Mutating a nanobody against 5-formyltetrahydrofolate cyclo-ligase

The starting design was a nanobody (VHH) modelled against 5-formyltetrahydrofolate cyclo-ligase from Rhodoluna, where it lay along the helical region near the target's N terminus and reached a neighbouring loop.

Target sequence: MVHDGKISAMDELGVAGQKQLLRAALKAKRLAREYNPEEASNLNIHLAELCLANGVSRIACYLAFGTEPDTELFIDWALDNHIEVLLPVSSRDGTLDWVAFDGTTQEGIFGFPEASGVTVEPNNLDLVVVPALAVDQFGMRLGKGKGFYDRALPKFNPLPPVVAVIFDEELLDSIPSESHDHPIDAAITPSGIKHFTQRLK

Starting nanobody: QVQLVESGGGLVQPGGSLRLSCAASGFNFKDSDLIWVRQAPGKGPEWIAYIFFDPIGTRDDSTKGRFTISRDNAKNTLYLQMTSLKPEDTALYYCARVVLVKEFKLYRGPGTQVTVSS

Computed backbone of the complex, before any changes:
């Protein structure tokens, strides 16, 4: 009884099973979080500083949904500073289109708010801001498991620097991995910026 | 030494109820996050419910409100109250301590079998 209750289950699950449970744990912890406007403000400050330091003028970003860290202040700041912001919208065929965000939303075909704007090609971007559930110390990103950004990133040409926005506790020592993808370039948390490559100042 | 021991499983008819228990020792139970997971034959693990160090719990939609997680910190015990059981709920159910400070670690018990059958 005693010895049987102390075993790491990690190896028994394989990498895919480990990721599945890690996503479940991270999503559940987010559901219990209370909104903190200081965190949203700090995320904006760090993202804005990154944009200014790197001279960015055209970016891809996302509208935070549900429990995601709030990106609204940053998007508003970017528009006010004449940065073109591309936001994803769902297509009927299950792929993502990109619109140059005009600062307003409209009801999408599924009844959820979606960004308004002109559909554009997502090329010649200075920066891509992506969602994540966690990032590790090597720059490996754990997404929600739907693969949207894993499929979208290779289509940007050239691939700009990629940053993920997470909460402070979601910067982990390591994330389960079977193969080595390229690291993202930085993670943004309310406490600051963690750089993984030299592509951003 | 971390120890988790599940009990309360067994054979139950469709529509029945079971209360699973998970007795814990070897760690600071009241400050730990805990999870119930099930694994049916031939399928991957499926988390059922997650409870934080507070007595607040959450659950996945797959149970459609039929399962409730709770904890008793005085007894170092985690519970899963299952109602309206269906044959597709047949699985090995185990509890696990989730450690997610800097590194994701999962410490599970051996599990208790739940079989829902006529």
């Amino acid at each position: 009884m005693v010895h049987d209750g102390k075993i790491s289950a990690m190896d028994e699950l394989g990498v895919a099973g480990q990721k599945q449970l890690l996503r479940a744990a991270l999503k559940a912890k987010r559901l219990a979080r209370e909104y903190n406007p200081e965190e949203a403000s700090n995320l904006n400050i760090h993202l804005a500083e990154l944009c200014l330091a790197n001279g960015v003028s055209r970016i891809a970003c996302y509208l935070a949904f549900g429990t995601e860290p709030d990106t609204e202040l940053f998007i508003d700041w970017a528009l006010d500073n004449h940065i073109e912001v591309l936001l994803p919208v769902s297509s009927r065929d299950g792929t993502l289109d990109w619109v140059a965000f005009d600062g307003t939303t409209q009801e999408g075909i599924f009844g959820f708010p979606e960004a308004s704007g002109v559909t554009v090609e997502p090329n010649n971007l200075d920066l891509v801001v992506v969602p994540a559930l966690a990032v590790d110390q090597f720059g490996m990103r754990l997404g929600k498991g739907k693969g949207f950004y894993d499929r979208a990133l290779p289509k940007f040409n050239p691939l700009p620097p990629v940053v993920a926005v997470i909460f402070d506790e979601e910067l982990l020592d390591s994330i389960p991995s079977e193969s080595h993808d390229h690291p993202i370039d930085a993670a943004i948390t309310p406490s600051g910026i963690k750089h993984f490559t030299q592509r951003l100042k | 030494q971390v120890q988790l021991v599940e009990s309360g499983g067994g054979l139950v008819q469709p529509g029945g109820s079971l209360r699973l228990s998970c007795a814990a020792s070897g760690f600071n139970f009241k400050d730990s996050d805990l999870i119930w997971v099930r694994q049916a034959p031939g399928k991957g693990p499926e988390w059922i419910a997650y409870i934080f160090f507070d007595p607040i719990g959450t659950r996945d939609d797959s149970t459609k409100g039929r399962f409730t997680i709770s904890r008793d910190n005085a007894k170092n015990t985690l519970y899963l109250q299952m109602t309206s059981l269906k044959p597709e709920d047949t699985a090995l159910y185990y509890c696990a301590r989730v450690v997610l400070v800097k590194e994701f670690k999962l410490y599970r018990g051996p599990g208790t079998q739940v079989t829902v059958s006529s």

All structures here were computed rather than measured, so every effect on binding should be read as a prediction. Residues are numbered sequentially along each chain, not by an antibody scheme.

The binder's CDR3 loop placed F104 against target M10, L21 and L22, and L100 against target L26, K29 and L172. Binder K102 made a backbone-to-backbone hydrogen bond with target D173, which also touched binder E103 despite their shared negative charge. In CDR2, Y50 covered target A25 and A28, while F52 covered A28, K29 and A32. Salt bridges joined binder D33 to target K29 and binder R108 to target E12. From the framework, P45, W47 and R108 rested on target L13, A24 and A9, respectively. Each mutant was made from, and compared with, the best design up to that point, called the parent sequence.

1. F104E with L106R, both in CDR3, gave a predicted loss of binding. F104 had lain among target M10, L21 and L22, while L106 had only grazed I7, M10, L13 and L21. The mutant could not be placed reliably on the target. Charged side chains probably suited this greasy surface poorly, since burying a charge means stripping away its water.

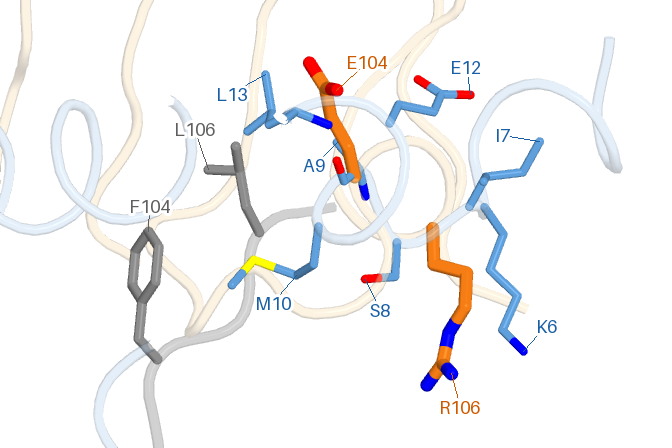
F104E and L106R laid onto the parent's pose, with old side chains in gray, new ones in orange and target residues, including I7, M10 and L13, in blue. Only one of the repeated predictions is pictured each time, with dashes for its possible hydrogen bonds; the text goes by what most predictions agree on, which may be fewer bonds.

2. A mutant carrying F104W and L106Q was a poorer predicted binder. It had no dependable pose, so no new contacts could be read. Tryptophan kept an aromatic ring for the patch around target M10 and L21 but added bulk, and glutamine brought a polar amide to its edge. Either could have been responsible. The starting design remained the parent sequence.

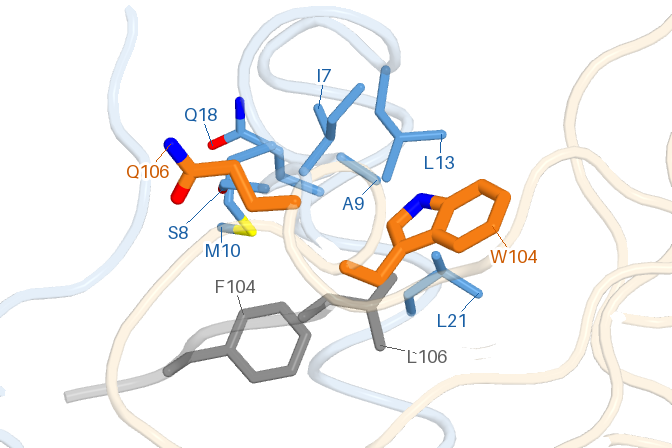
F104W and L106Q laid onto the parent's pose, near target M10, L13, Q18 and L21.

3. G57I in CDR2 and K102N in CDR3 were together predicted to boost binding. Position 57 had no persistent target contact before or after. N102 gave up the lysine's packing against target D173 but kept the hydrogen bond, which used only backbone atoms. These contacts did not explain the gain. Both mutations entered the parent sequence.

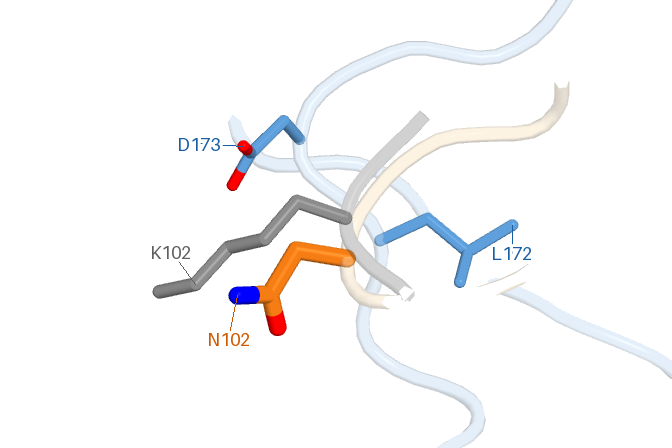
K102N beside target L172 and D173.

4. Combining L100W and L106I in CDR3 produced a large predicted loss. In the parent, L100 was nestled among target L22, A25, L26, K29 and L172, and L106 lay against A9. No trustworthy complex emerged for the mutant. The broad tryptophan ring may not have fitted the leucine's site, although the changed branching at 106 could also have mattered.

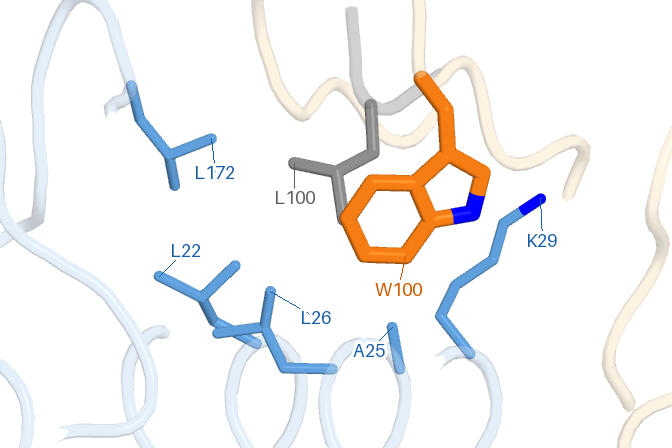
L100W among target L22, A25, L26, K29 and L172.

5. The CDR3 mutations V101F and N102K made a better predicted binder. Neither valine nor phenylalanine at 101 steadily touched the target, and the restored lysine made the same backbone hydrogen bond to target D173 as the asparagine had. The contacts offered no reason for the gain, and neither mutation could be credited alone. The parent sequence now differed from the start by G57I and V101F.

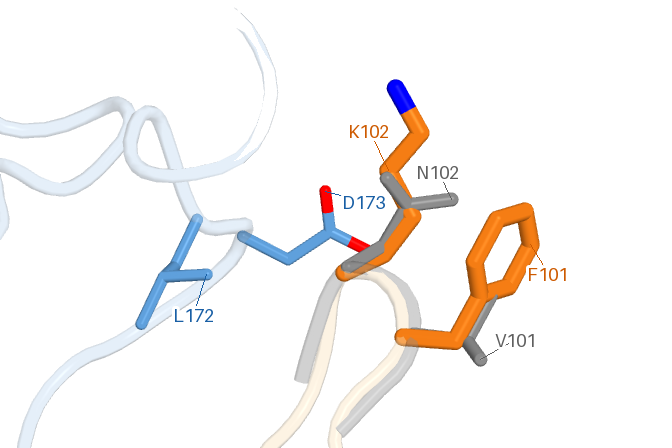
V101F and N102K with target L172 and D173.

6. Y50R in CDR2, paired with Y107N in CDR3, was expected to hurt binding severely. Y50 had covered target A25 and A28, whereas Y107 had just brushed I7, and the mutant's position on the target was uncertain. Alanines leave a low, nonpolar face on a helix where a ring can lie. Putting a charged arginine there was a plausible cause, though its effect was not separated from that of Y107N.

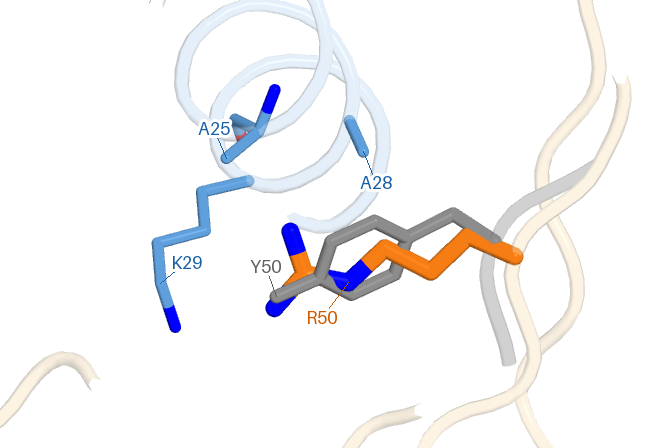
Y50R laid onto the parent's pose, facing target A25, A28 and K29.

7. Introducing L100M and F104M was predicted to diminish binding greatly. The parent's L100 and F104 had filled adjoining hydrophobic sites that shared target L22, and the mutant found no reliable docking arrangement. Methionine is also nonpolar, but it is unbranched and flexible. This suggested that at least one site needed a particular shape as well as a greasy side chain.

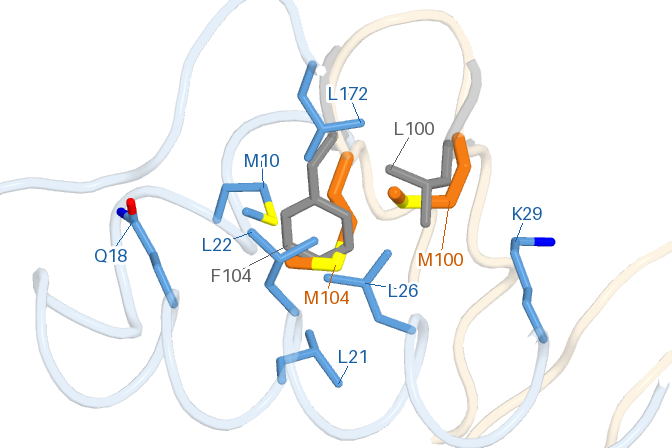
L100M and F104M with target M10, L21, L22, L26 and L172.

8. F52V in CDR2 and V99I in CDR3 brought a predicted gain. The smaller V52 kept target A28 but no longer reached K29 or A32, while position 99 made no lasting contact in either form. Elsewhere, binder W47 picked up target Q20, F53 met A32, and I56 met L31. Binder V37, P45 and L100 lost their packing on target L21, G17 and K29, respectively. Removing the ring may have let CDR2 settle differently along the helix, but an indirect effect of V99I was also possible. Both mutations were carried forward.

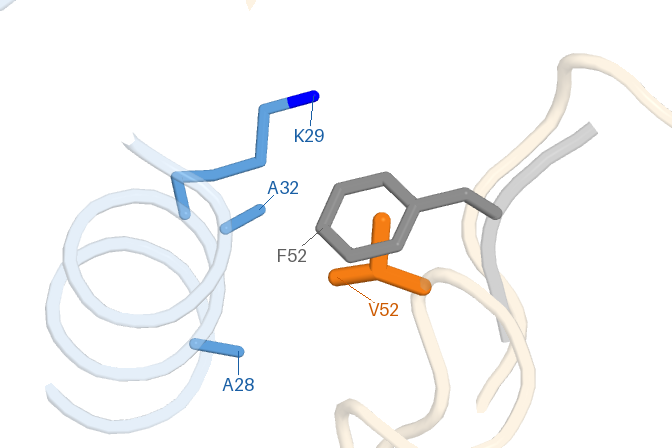
F52V opposite target A28, K29 and A32.

9. With V52D and Y107H, the nanobody became a much poorer predicted binder. V52 had rested on target A28, and Y107 by now lay against target K6. The mutant yielded no credible pose. An alanine methyl group offers nothing to compensate a buried carboxylate, which made aspartate a likely liability, and the smaller, more polar histidine may have added to the cost.

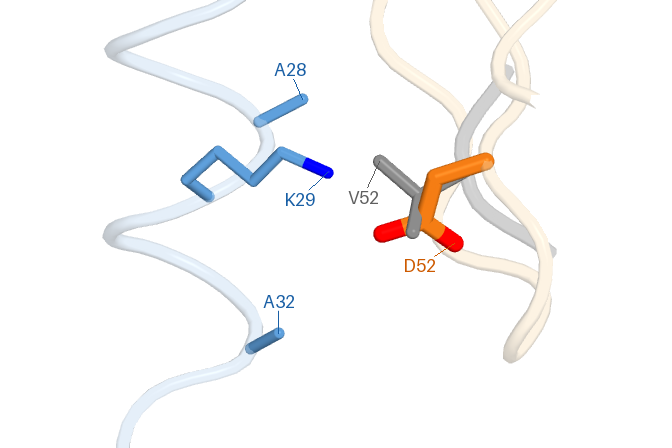
V52D near target A28, K29 and A32.

10. L100Y plus Y107T led to a large predicted loss. L100 had fitted against target L22, A25, L26 and L172, and Y107 against K6, but their replacements could not be located with confidence. As with tryptophan, an aromatic ring at 100 may have been the wrong shape. The short threonine might also have failed to cover the target's lysine.

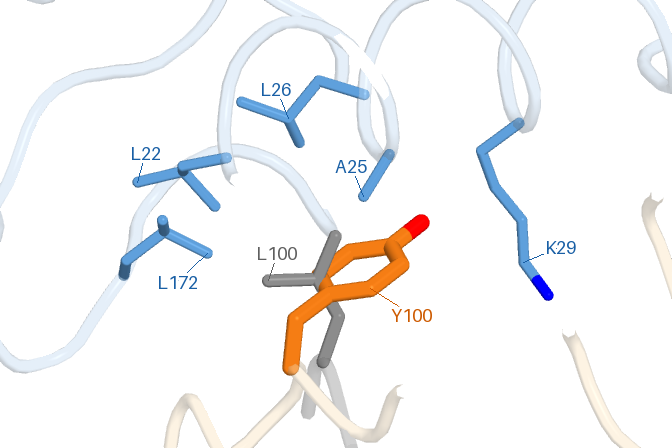
L100Y with target L22, A25, L26, K29 and L172.

11. F53L in CDR2 and F104W in CDR3 were expected to hurt binding. L53 lost the phenylalanine's contact with target A32, which binder V52 took up. W104 still lay on target M10, L21 and L22, but its neighbours fared less well: binder L100 left target L22, and binder L106 lost both its packing and its backbone hydrogen bond with target A9. The larger ring may have kept its own site while displacing the surrounding loop, although F53L could have shared the blame.

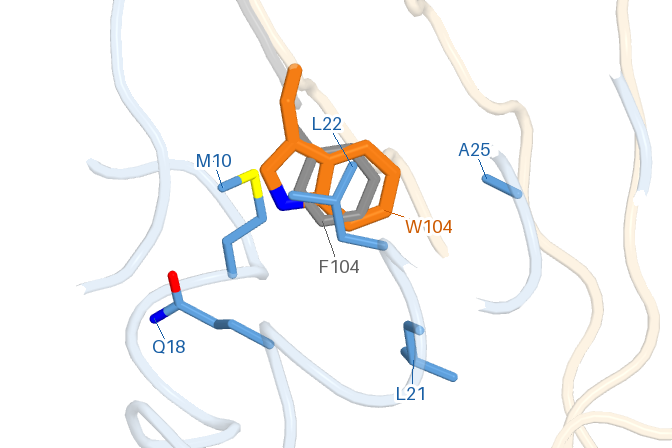
F104W with target M10, Q18, L21, L22 and A25.

12. The CDR3 pair E103Q and L106T was predicted to diminish binding. Q103 stayed against target D173 and removed the meeting of like charges, ordinarily a welcome change. T106 hydrogen-bonded to the backbone of target A9 and M10, replacing the leucine's backbone-to-backbone bond with A9 and its packing on A9, M10 and L21. Binder F104 gained target A25, while L100 lost target L22. The lost nonpolar packing probably outweighed any relief of repulsion, but E103Q was not tested alone.

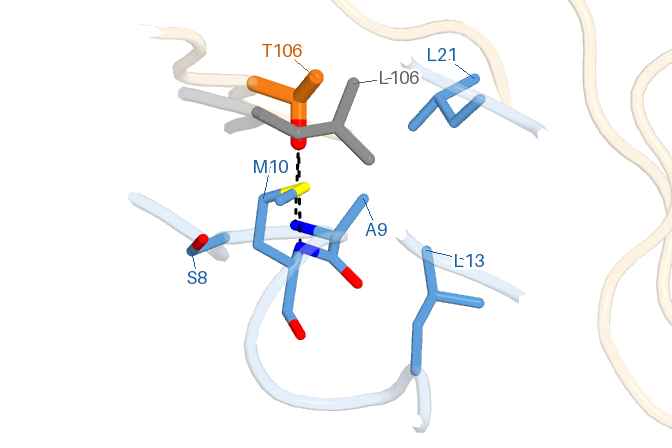
L106T near target S8, A9, M10, L13 and L21.

13. L100V together with L106F made a poorer predicted binder. The shorter V100 touched target K29 but gave up L22, A25, L26 and L172. F106 kept the leucine's packing partners and added target L13, yet lost the backbone hydrogen bond to A9. Binder K102 and F104 gained packing on target D173 and Q18, respectively. These additions apparently did not make up for the vacated site at 100, the missing bond, or both.

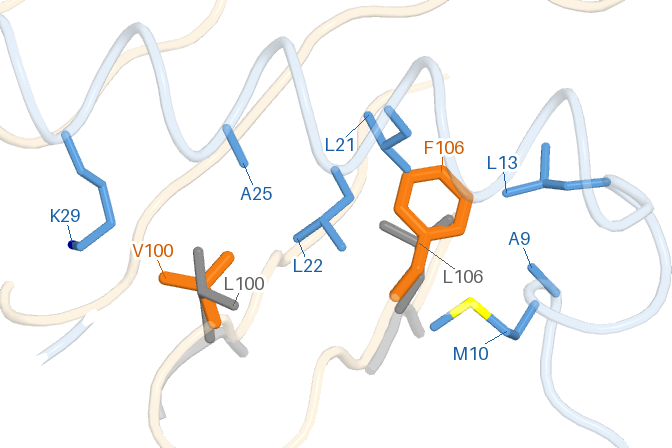
L100V and L106F with target A9, M10, L13, L21, L22, A25 and K29.

14. L106V alone was expected to help binding. Valine preserved the backbone hydrogen bond to target A9 and the packing on A9, M10 and L21, and it added L13. Binder F104 also reached target Q18. Here the gain could be assigned to a single mutation. Valine is compact and favors an extended backbone, so it may have fitted the hydrophobic patch while letting the two main chains stay paired. L106V joined the parent sequence.

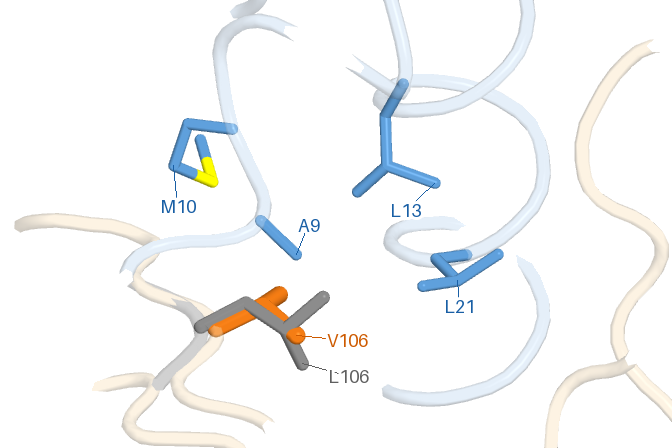
L106V with target A9, M10, L13 and L21.

15. D54N in CDR2 with K102N in CDR3 resulted in a predicted loss. Position 54 had no consistent target contact either way, and N102 retained the backbone bond to target D173. Farther off, binder R108 lost its packing on target I7. The contacts at the mutated positions did not account for the outcome.

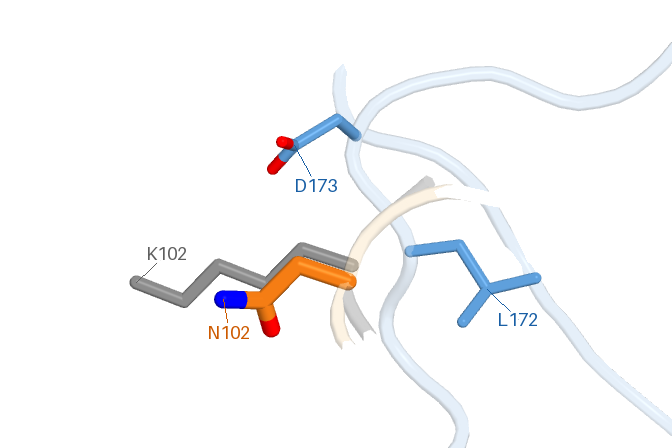
K102N next to target L172 and D173.

16. K102N and K105E, both in CDR3, were predicted to diminish binding. The backbone bond from 102 to target D173 survived, and position 105 only skimmed target M10 before and after, so the contacts gave no explanation. The pair did make the loop more negative, which might have been unfavorable near the acidic D173.

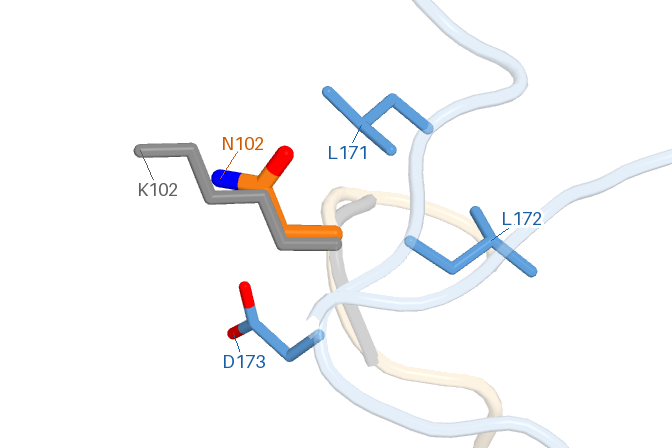
K102N alongside target L171, L172 and D173.

17. F53Y and I56V in CDR2 left predicted binding about the same. F53 had no stable target contact in this parent, whereas Y53 touched target A32. V56 lay on target L31 and A32 just as the isoleucine had. These conservative changes seemed to be tolerated without offering an advantage, and the parent sequence was kept.

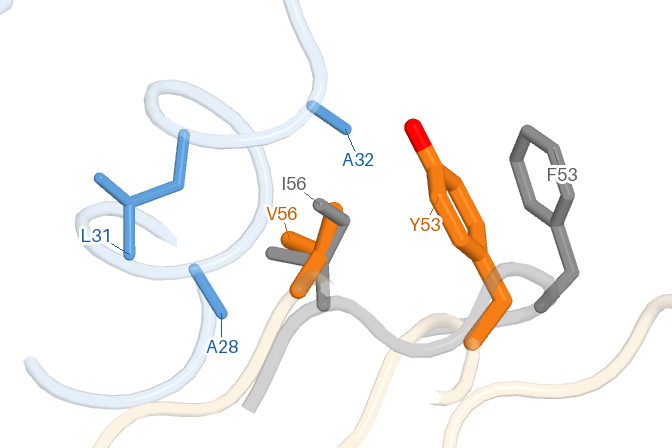
F53Y and I56V near target A28, L31 and A32.

The best design was mutant 14, which carried F52V, G57I, V99I, V101F and L106V and was a far better predicted binder than the start.

Final sequence: QVQLVESGGGLVQPGGSLRLSCAASGFNFKDSDLIWVRQAPGKGPEWIAYIVFDPIITRDDSTKGRFTISRDNAKNTLYLQMTSLKPEDTALYYCARVILFKEFKVYRGPGTQVTVSS

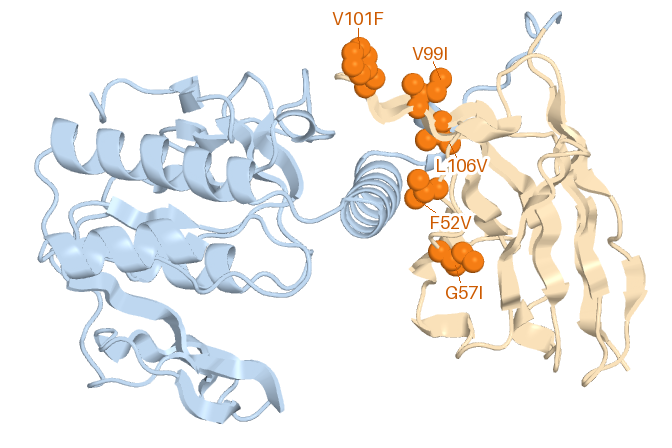
The whole final complex, with the target in pale blue, the binder in pale orange and the side chains that differ from the start as orange spheres.

For this target, the predictions favored closely fitted nonpolar side chains along the helical surface. In CDR3, that meant leucine at 100 against target L22, L26 and L172, phenylalanine at 104 against M10, Q18, L21 and L22, and valine at 106 against A9, M10, L13 and L21. Only the valine preference was isolated by a single mutation. In CDR2, the favored design covered target A25, A28, L31 and A32 with a ring at 50, a small hydrophobic residue at 52 and an aliphatic one at 56. Binder I57, I99 and F101 arrived in improved pairs without steady contacts of their own, so their roles remained unclear.

Around this core, the best model held backbone hydrogen bonds from binder K102, V106 and R108 to target D173, A9 and I7, respectively. It also kept salt bridges from binder D33 and R108 to target K29 and E12, and the ring of binder Y107 against target K6 and S8. With the caution that these mutations came in pairs, the predictions argued against charges at binder positions 50, 52, 104 and 106, polar residues at 106, and giving up Y107 or both lysines at 102 and 105. They also disfavored every replacement tried for L100 or F104, even the hydrophobic ones.